# Design review: a minibinder against a CBS domain-containing protein

The target was a CBS domain-containing protein from a Planctomycetaceae bacterium.

Target sequence: MGHISDRLGMLTARDVMTPNVIVVREDDSIESAVAALKAHHISGAPVVDAQGKFTGLLSVSDIVDGLTQDNSDRPQVKLSHDHDTTTWPLFDRAKPEHIASGNVSECMTRLIASVNPDAHLVDVARVMCDGHWHRVPVVDEDNALCGMISTLDVLAALVNAADETA

Starting binder sequence: MSRRRRERRREIRRRLRDLYEKIARAEKAIEERRGDDPDNMERLSRLEDEFLELLREFLDEELREN

Backbone model:
Amino acid sequence: MGHISDRLGMLTARDVMTPNVIVVREDDSIESAVAALKAHHISGAPVVDAQGKFTGLLSVSDIVDGLTQDNSDRPQVKLSHDHDTTTWPLFDRAKPEHIASGNVSECMTRLIASVNPDAHLVDVARVMCDGHWHRVPVVDEDNALCGMISTLDVLAALVNAADETA
Amino acid sequence: MSRRRRERRREIRRRLRDLYEKIARAEKAIEERRGDDPDNMERLSRLEDEFLELLREFLDEELREN
């Protein structure tokens, strides 16, 4: 226990994050963003502005909400869990001219917990637990997107730390 | 270290490895286009919630030790 917690205090977000993540831009069309999500088999991506600064997260759920309904009572579903096969056919059938007139900035989620690349992994873990986040963006003090941390990233670090102390 | 603490440590390691393998398998299945199956996405979600619960228990225990 103590050895694992010591390693969590020594490891940083930068040490465990996935760099070079697939991003979308605020000014991308929704159509372009959907194509990128489908091509990479992902249900969401971080959003950046023209300077590469982190501005939010776009998910399939965000896009579907923008097409089908405008209400605030949508289920509390993690962004990575909103993806299903019925959603993909809806995107295919949606009229492109209605979707193409909208930009990512019009659909994206702006209020996302983030961590600094120098944050200790123990603090990252606490953020994820307290907010029930399965993914957390890593963003520096200039608001540049450095990477993403997933539950698997944190879990891998814990397993590696446990093996080091064995 | 007491016998109970050694046993707890071994149990946590077992749980961590078990979850790692399950989550990694679920993510791989989604990446290989089996992720169009809602069951895989729901299964991944449940496993990630289970991990966050284990992680919270671990962090809370660490604070008690301090």
């Amino acid at each position: 226990m103590g050895h694992i917690s010591d390693r969590l205090g020594m490891l940083t977000a930068r040490d465990v994050m996935t760099p070079n993540v697939i991003v979308v831009r605020e000014d991308d069309s929704i159509e372009s963003a959907v194509a990128a999500l489908k091509a990479h088999h992902i249900s969401g991506a971080p959003v950046v502005d023209a300077q590469g600064k982190f501005t939010g997260l776009l998910s399939v759920s965000d896009i579907v909400d923008g097409l089908t309904q405008d209400n605030s009572d949508r289920p509390q579903v993690k962004l990575s869990h909103d993806h299903d096969t019925t959603t993909w056919p809806l995107f295919d059938r949606a009229k492109p001219e209605h979707i193409a007139s909208g930009n990512v900035s019009e659909c994206m989620t702006r209020l996302i917990a983030s961590v600094n690349p120098d944050a200790h992994l123990v603090d990252v873990a606490r953020v994820m637990c307290d907010g029930h986040w399965h993914r957390v963006p890593v963003v520096d003090e200039d608001n540049a997107l450095c990477g993403m941390i997933s539950t698997l990233d944190v879990l891998a670090a814990l397993v590696n730390a446990a093996d080091e102390t064995a | 270290m007491s016998r109970r603490r050694r046993e707890r440590r071994r149990e946590i390691r077992r749980r961590l490895r078990d979850l790692y393998e399950k989550i990694a398998r679920a993510e791989k299945a989604i990446e290989e286009r089996r992720g169009d199956d809602p069951d895989n996405m729901e299964r991944l979600s449940r496993l990630e919630d289970e991990f966050l619960e284990l992680l919270r228990e671990f962090l809370d225990e660490e604070l008690r030790e301090n």

All structures and effects on binding described here are computed predictions, not measurements.

## Trial 1: Arg9Lys + Leu59Gln

In the starting binder, Arg9 in helix 1 rested on target Met1, and Leu59 in helix 2 lay against target Ala125 and Arg126. The predicted effect of the two mutations on binding was unfavorable, so the starting design remained the parent.

Lys9 only grazed Met1. Gln59 kept Ala125 and hydrogen-bonded to the backbone of target Val122, but no longer packed against Arg126. Binder Arg13 and Asp60 also lost polar contacts. An amide may suit this patch less well than leucine, though neither mutation was tested alone.

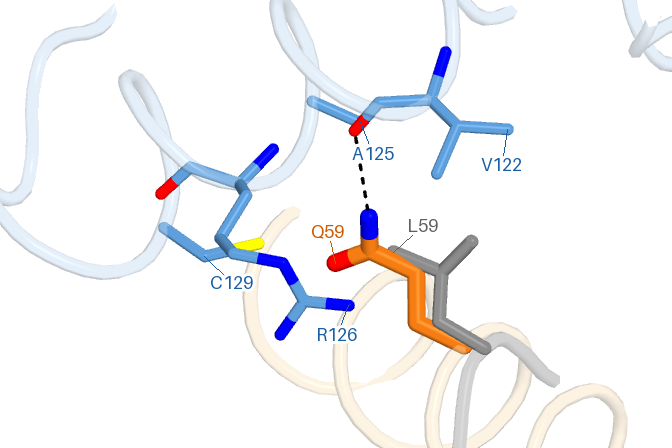
Leu59Gln beside target Val122, Ala125, Arg126 and Cys129, with the old side chain gray, the new one orange and target residues blue. In every panel, a dashed line is a polar contact in that particular model; a bond that most other predictions lack is treated as absent in the text.

## Trial 2: Phe51Val + Leu59Ile

Binder Phe51, in helix 2, covered target Thr151, Val154, Leu155 and Leu158, while Leu59 met target Ala125 and Arg126. For this pair, predicted binding was lower, and the parent was kept.

Ile59 preserved both of leucine's contacts, but Val51 reached only Leu155. The likelier cause was therefore valine, which is too short to span the hydrophobic surface beneath the ring.

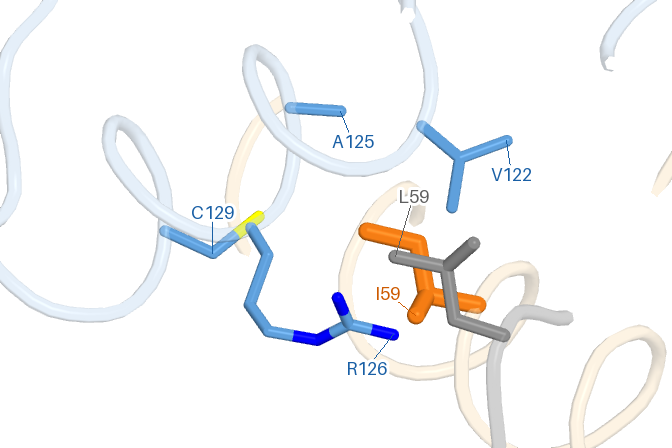
Leu59Ile with target Val122, Ala125, Arg126 and Cys129.

## Trial 3: Ile23Met + Arg33Gly

Binder Ile23, in helix 1, touched target Leu152, and Arg33, in the loop, leaned on target His41. Together these mutations strengthened predicted binding, and the variant became the parent.

Met23 reached target Thr151 and Leu155 as well as Leu152, whereas Gly33 made no lasting contact. The longer, unbranched methionine plausibly covered more of this target helix, although glycine could also have helped by relaxing the loop.

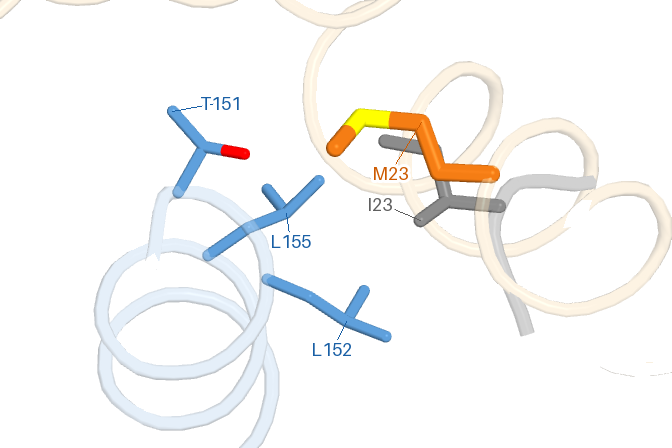
Ile23Met with target Thr151, Leu152 and Leu155.

## Trial 4: Arg34Glu + Ser45Asp

Arg34 in the binder loop lay against target His41, and Ser45 in helix 2 brushed target His134. The variant was expected to bind about as well as the parent and was not carried forward.

Glu34 let go of His41, while Asp45 formed a hydrogen bond to His134. The loss and gain may have cancelled, or neither contact may have mattered much.

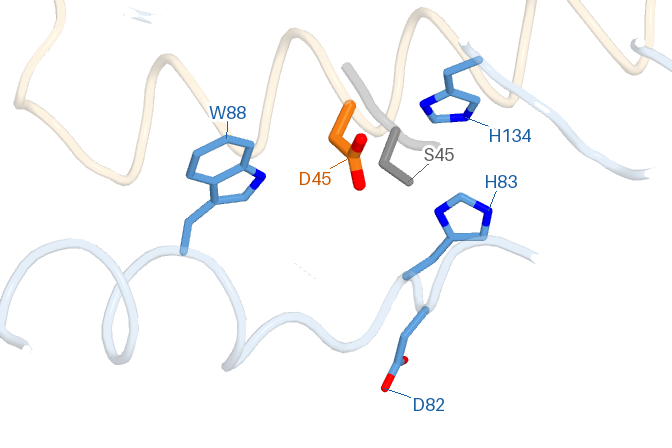
Ser45Asp with target Asp82, His83, Trp88 and His134.

## Trial 5: Asp36Tyr + Asp49Asn

Binder Asp36, in the loop, just reached target Lys38, and Asp49, in helix 2, hydrogen-bonded to target His134. The mutations had essentially no effect on modelled binding, so the parent stood.

Tyr36 settled against target Asp92 without evident benefit. Asn49 retained the bond to His134, suggesting that this contact did not require a negative charge.

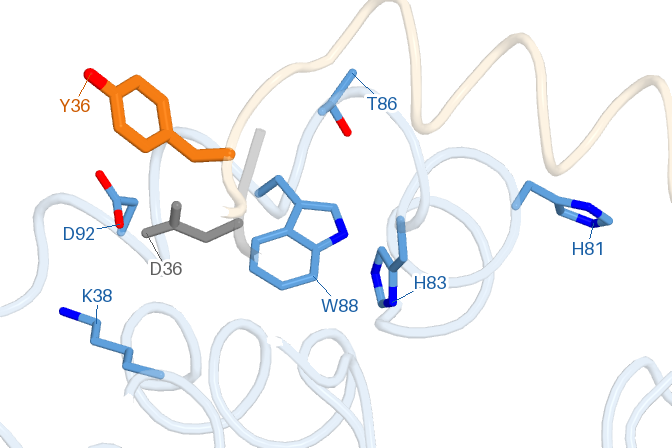
Asp36Tyr with target residues including Lys38, Trp88 and Asp92.

## Trial 6: Glu48Leu + Leu63Lys

Binder Glu48, in helix 2, packed against and hydrogen-bonded to target His134 and Thr151, and formed a salt bridge with target Arg135. Leu63, near that helix's end, grazed target Arg126. The predicted effect was strongly unfavorable, and the variant was dropped.

The binder could no longer be placed reliably on the target, so its new contacts were unknown. Leucine can supply neither the hydrogen bonds nor the charge of glutamate, which made Glu48Leu the stronger suspect.

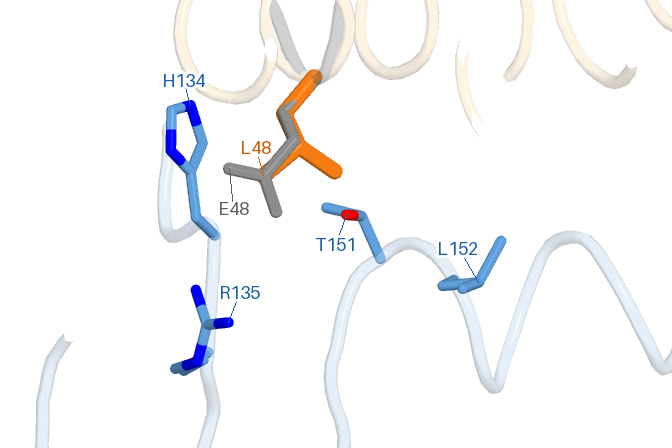
Glu48Leu laid onto the parent's pose, with target His134, Arg135, Thr151 and Leu152.

## Trial 7: Tyr20Phe + Met23Arg

In binder helix 1, Tyr20 lay across target Leu152, Leu155, Ala156 and Val159, and Met23 covered target Thr151, Leu152 and Leu155. For this variant, computed binding was lower, and the parent was retained.

Phe20 kept all of tyrosine's packing. Arg23 hydrogen-bonded to Thr151 and still touched Leu152, but gave up Leu155. A charge on this largely nonpolar surface was the probable cost, though a role for the missing tyrosine hydroxyl could not be excluded.

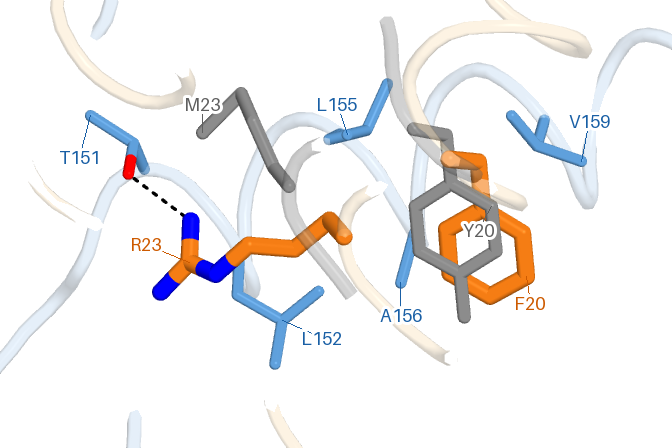
Tyr20Phe + Met23Arg with target Thr151, Leu152, Leu155, Ala156 and Val159.

## Trial 8: Tyr20Met + Phe51Val

The binder's Tyr20 and Phe51 rings, one from each helix, covered the target from Thr151 to Val159 and shared Leu155. The variant was predicted to bind far less avidly than the parent and was set aside.

Met20 held only target Leu155 and Ala156, and Val51 only Thr151 and Leu155. Binder Met23 also lost packing, and Glu48 lost its hydrogen bond to target Thr151. Removing both rings seemed to loosen the center of the interface, including neighbors that had not been mutated.

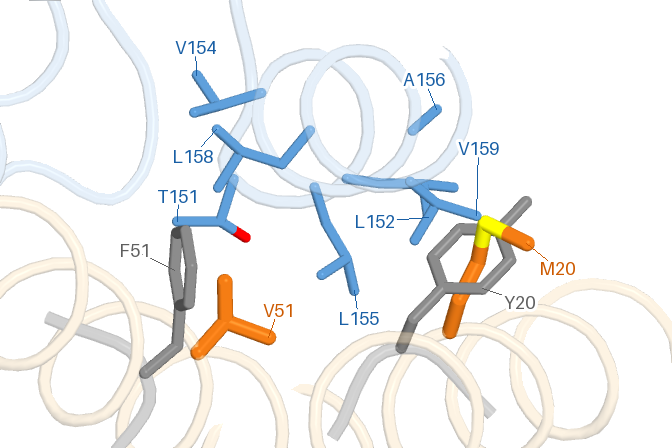
Tyr20Met + Phe51Val with target Thr151, Leu152, Val154, Leu155, Ala156, Leu158 and Val159.

## Trial 9: Asp37Ser + Asp49Lys

Asp37 in the binder loop had no stable partner on the target, while Asp49 hydrogen-bonded to target His134. Replacing both acids left predicted binding about as it was, and the parent was unchanged.

Ser37 likewise made no steady contact, and Lys49 only skimmed His134. The hydrogen bond from position 49 thus appeared dispensable.

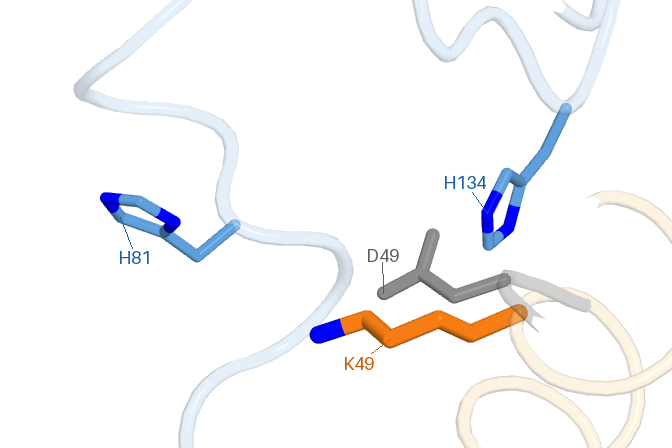
Asp49Lys with target His81 and His134.

## Trial 10: Leu19Lys + Leu59Ile

Binder Leu19, in helix 1, lightly touched target Leu155, and Leu59 sat on target Ala125 and Arg126. This variant was expected to bind about as well as the parent, which stayed in place.

Lys19 packed against Leu155, presumably through its hydrocarbon stem, and Ile59 kept leucine's partners. The salt bridge from binder Asp60 to target Arg126 disappeared, so it was either minor or offset by new packing from binder Leu55 and Phe58.

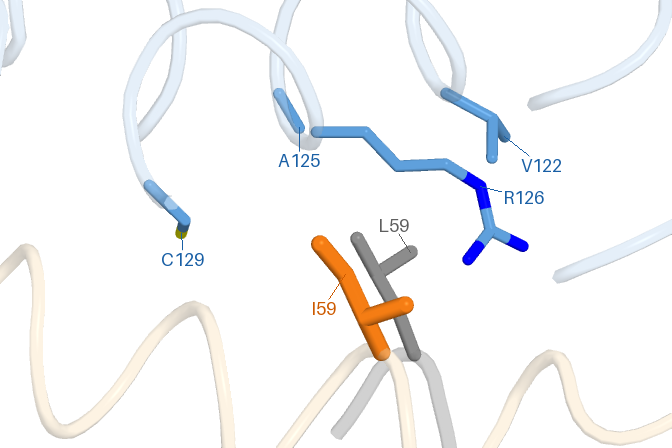
Leu59Ile near target Val122, Ala125, Arg126 and Cys129.

## Trial 11: Arg9Glu + Met41Arg

In this parent, neither Arg9 in helix 1 nor Met41 in helix 2 held a steady contact with the target. Mutating them improved predicted binding, and the variant became the new parent.

Glu9 packed against target Gly2 and hydrogen-bonded to the backbone of target His3 and Ile4, while binder Ile12 gained contact with Ile4. A carboxylate suits the start of a helix, where backbone amides lack partners. Arg41 lay against target Trp88, whose aromatic face could favor a positive charge. Either interaction, or both, may have produced the gain.

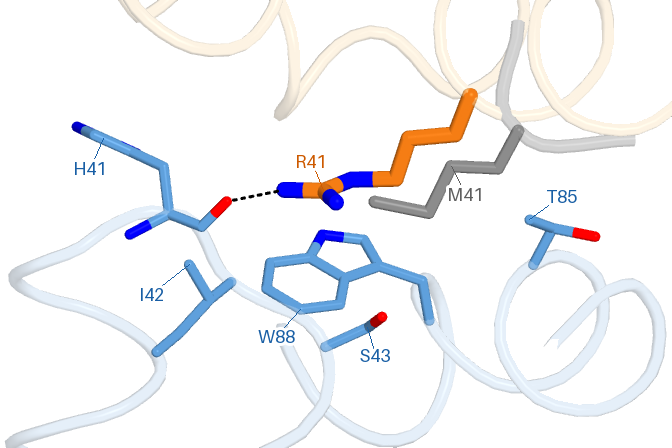
Met41Arg with target His41, Ile42, Ser43, Thr85 and Trp88.

## Trial 12: Ile12Phe + Glu31Lys

In binder helix 1, Ile12 rested on target Ile4, and Glu31 scarcely reached target His41. The predicted effect on binding was about neutral, and neither mutation was kept.

Phe12 still met Ile4, and Lys31 remained marginal, while binder Glu9 lost its bond to the Ile4 backbone. The larger ring found no new partner, which may explain the lack of gain.

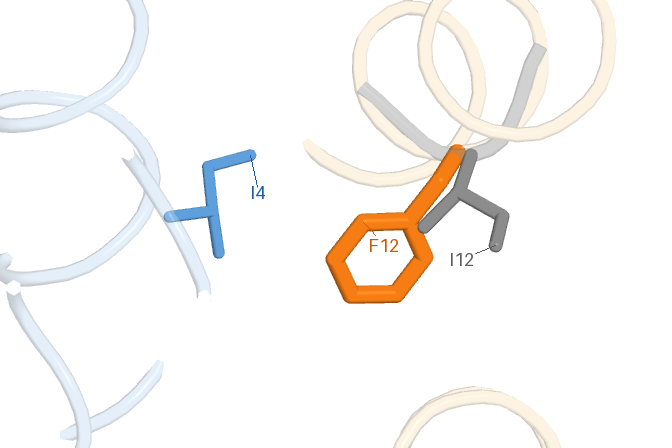
Ile12Phe with target Ile4.

## Trial 13: Leu16Ile + Glu62Trp

Binder Leu16, in helix 1, bridged target Ile4 and Leu155, and Glu62, in helix 2, hydrogen-bonded to target Ser5. For this pair, modelled binding was lower, so the parent stood.

Trp62 bonded to Ser5 and packed against it and target Val122. Ile16 kept Leu155 but traded Ile4 for target Leu158 and Val159, and binder Glu9 and Ile12 lost their hold on Ile4 too. A looser grip on the target's first helix may have outweighed the added contacts, though the bulky tryptophan could have contributed.

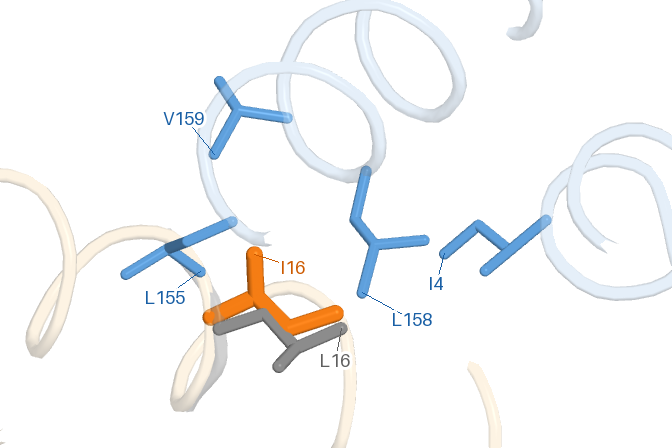
Leu16Ile with target Ile4, Leu155, Leu158 and Val159.

## Trial 14: Glu48Arg + Phe51Leu

Binder Glu48 linked target His134, Arg135 and Thr151, and a turn away Phe51 covered target Thr151, Val154, Leu155 and Leu158. These helix 2 mutations greatly weakened predicted binding and were discarded.

Arg48 still touched His134 but lost the hydrogen bonds and brought a positive charge close to Arg135. Leu51 fell short of Val154 and Leu158, and binder Ile12 and Met23 lost packing. Charge repulsion and thinner hydrophobic coverage probably both played a part.

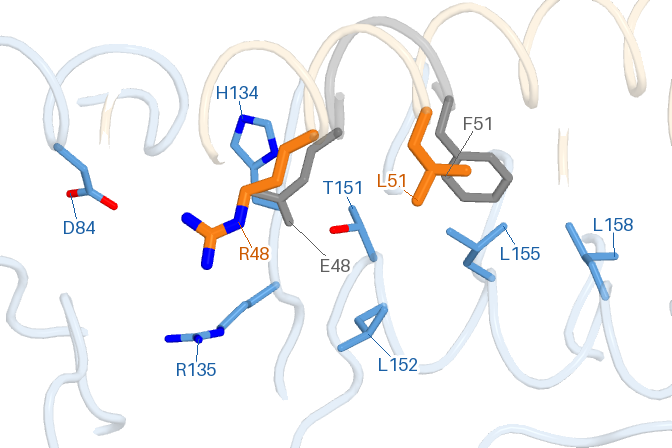
Glu48Arg + Phe51Leu with target residues including His134, Arg135, Thr151, Leu155 and Leu158.

## Trial 15: Leu16Ile + Arg41Ile

Binder Leu16 touched target Ile4 and Leu155, and Arg41 lay on target Trp88. The variant was predicted to bind less avidly than the parent and was not adopted.

Ile41 stayed on Trp88, though without a charge to offer the ring. Ile16 again exchanged Ile4 for target Leu158 and Val159, and binder Glu9 and Ile12 again lost their Ile4 contacts. The repeated pattern suggested that branching close to the backbone suited position 16 poorly, although Leu16Ile was never tested alone.

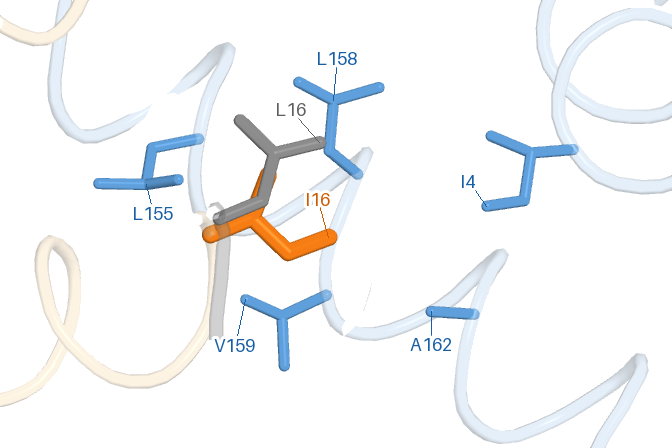
Leu16Ile with target Ile4, Leu155, Leu158, Val159 and Ala162.

## Trial 16: Ala24Ile + Asp49Tyr

Binder Ala24, in helix 1, brushed target Leu152, while Asp49 bonded to target His134 and sat near the like charge of target Asp82. The mutations had no appreciable effect on computed binding, and the parent was kept.

Ile24 packed against Leu152, but binder Met23 lost target Leu155. Tyr49 removed both the charge conflict and the hydrogen bond. Each site may simply have exchanged one small advantage for another.

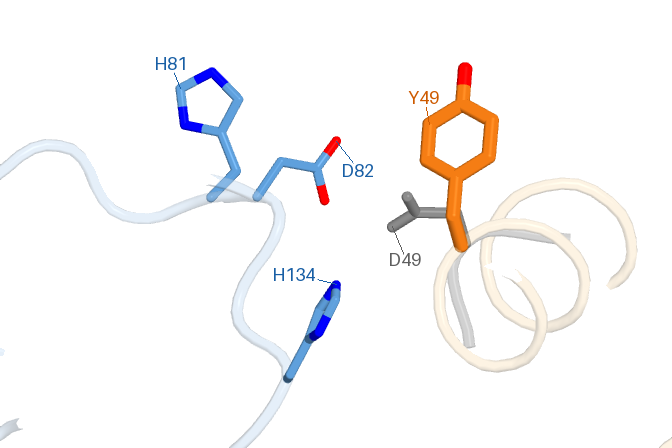
Asp49Tyr with target His81, Asp82 and His134.

## Trial 17: Arg17Phe + Phe51Glu

Binder Arg17, in helix 1, grazed target Val159 and Asp163, and Phe51 covered target Thr151, Val154, Leu155 and Leu158. The predicted effect was strongly unfavorable, leaving the parent in place.

The binder shifted on the target, and Phe17 found no stable contact. Glu51 hydrogen-bonded to Thr151 but lost Val154 and Leu158, while binder Tyr20 came off Leu155. The cost of placing a carboxylate among nonpolar side chains was the most likely explanation.

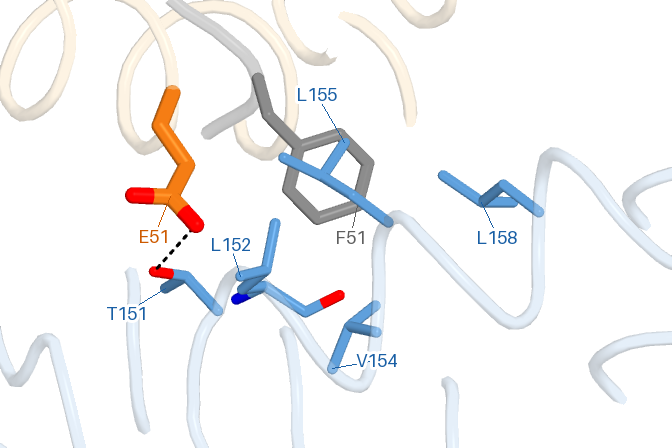
Phe51Glu with target Thr151, Leu152, Val154, Leu155 and Leu158.

## Final design: Arg9Glu + Ile23Met + Arg33Gly + Met41Arg

The best design carried the mutations from trials 3 and 11. It was predicted to bind far better than the starting design, with a confidently modelled interface.

Final binder sequence: MSRRRREREREIRRRLRDLYEKMARAEKAIEEGRGDDPDNRERLSRLEDEFLELLREFLDEELREN

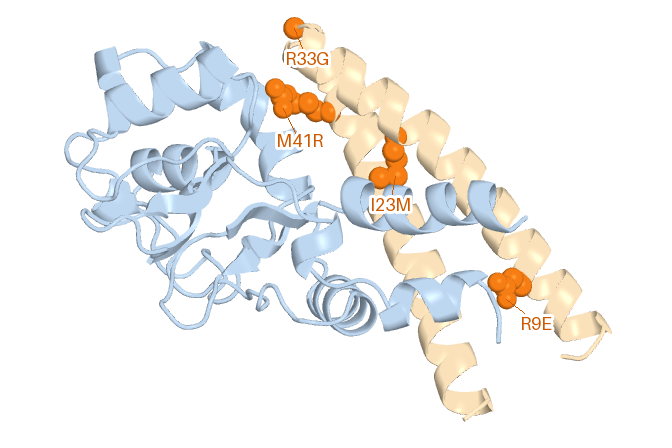
The whole final complex, with the target pale blue, the binder pale orange and side chains that differ from the start as orange spheres.

## What this target wants from a binder

The predictions favored broad hydrophobic coverage of the target helix from Thr151 to Val159, using aromatic rings at binder positions 20 and 51 and a flexible nonpolar residue such as methionine at 23. Beside that patch, they favored binder Glu48 to engage target His134, Arg135 and Thr151. Every large predicted loss involved position 48 or 51, always alongside another mutation.

Around this center, the preferred design held the target's first helix with Glu9, Ile12 and Leu16, set Arg41 against target Trp88, and kept an aliphatic residue at 59. Binder position 49 and loop positions 34, 36 and 37 appeared tolerant. With the caution that all mutations came in pairs, the predictions argued against a smaller or charged residue at 51, a nonpolar or positive one at 48, arginine at 23, isoleucine at 16 and, less certainly, glutamine at 59.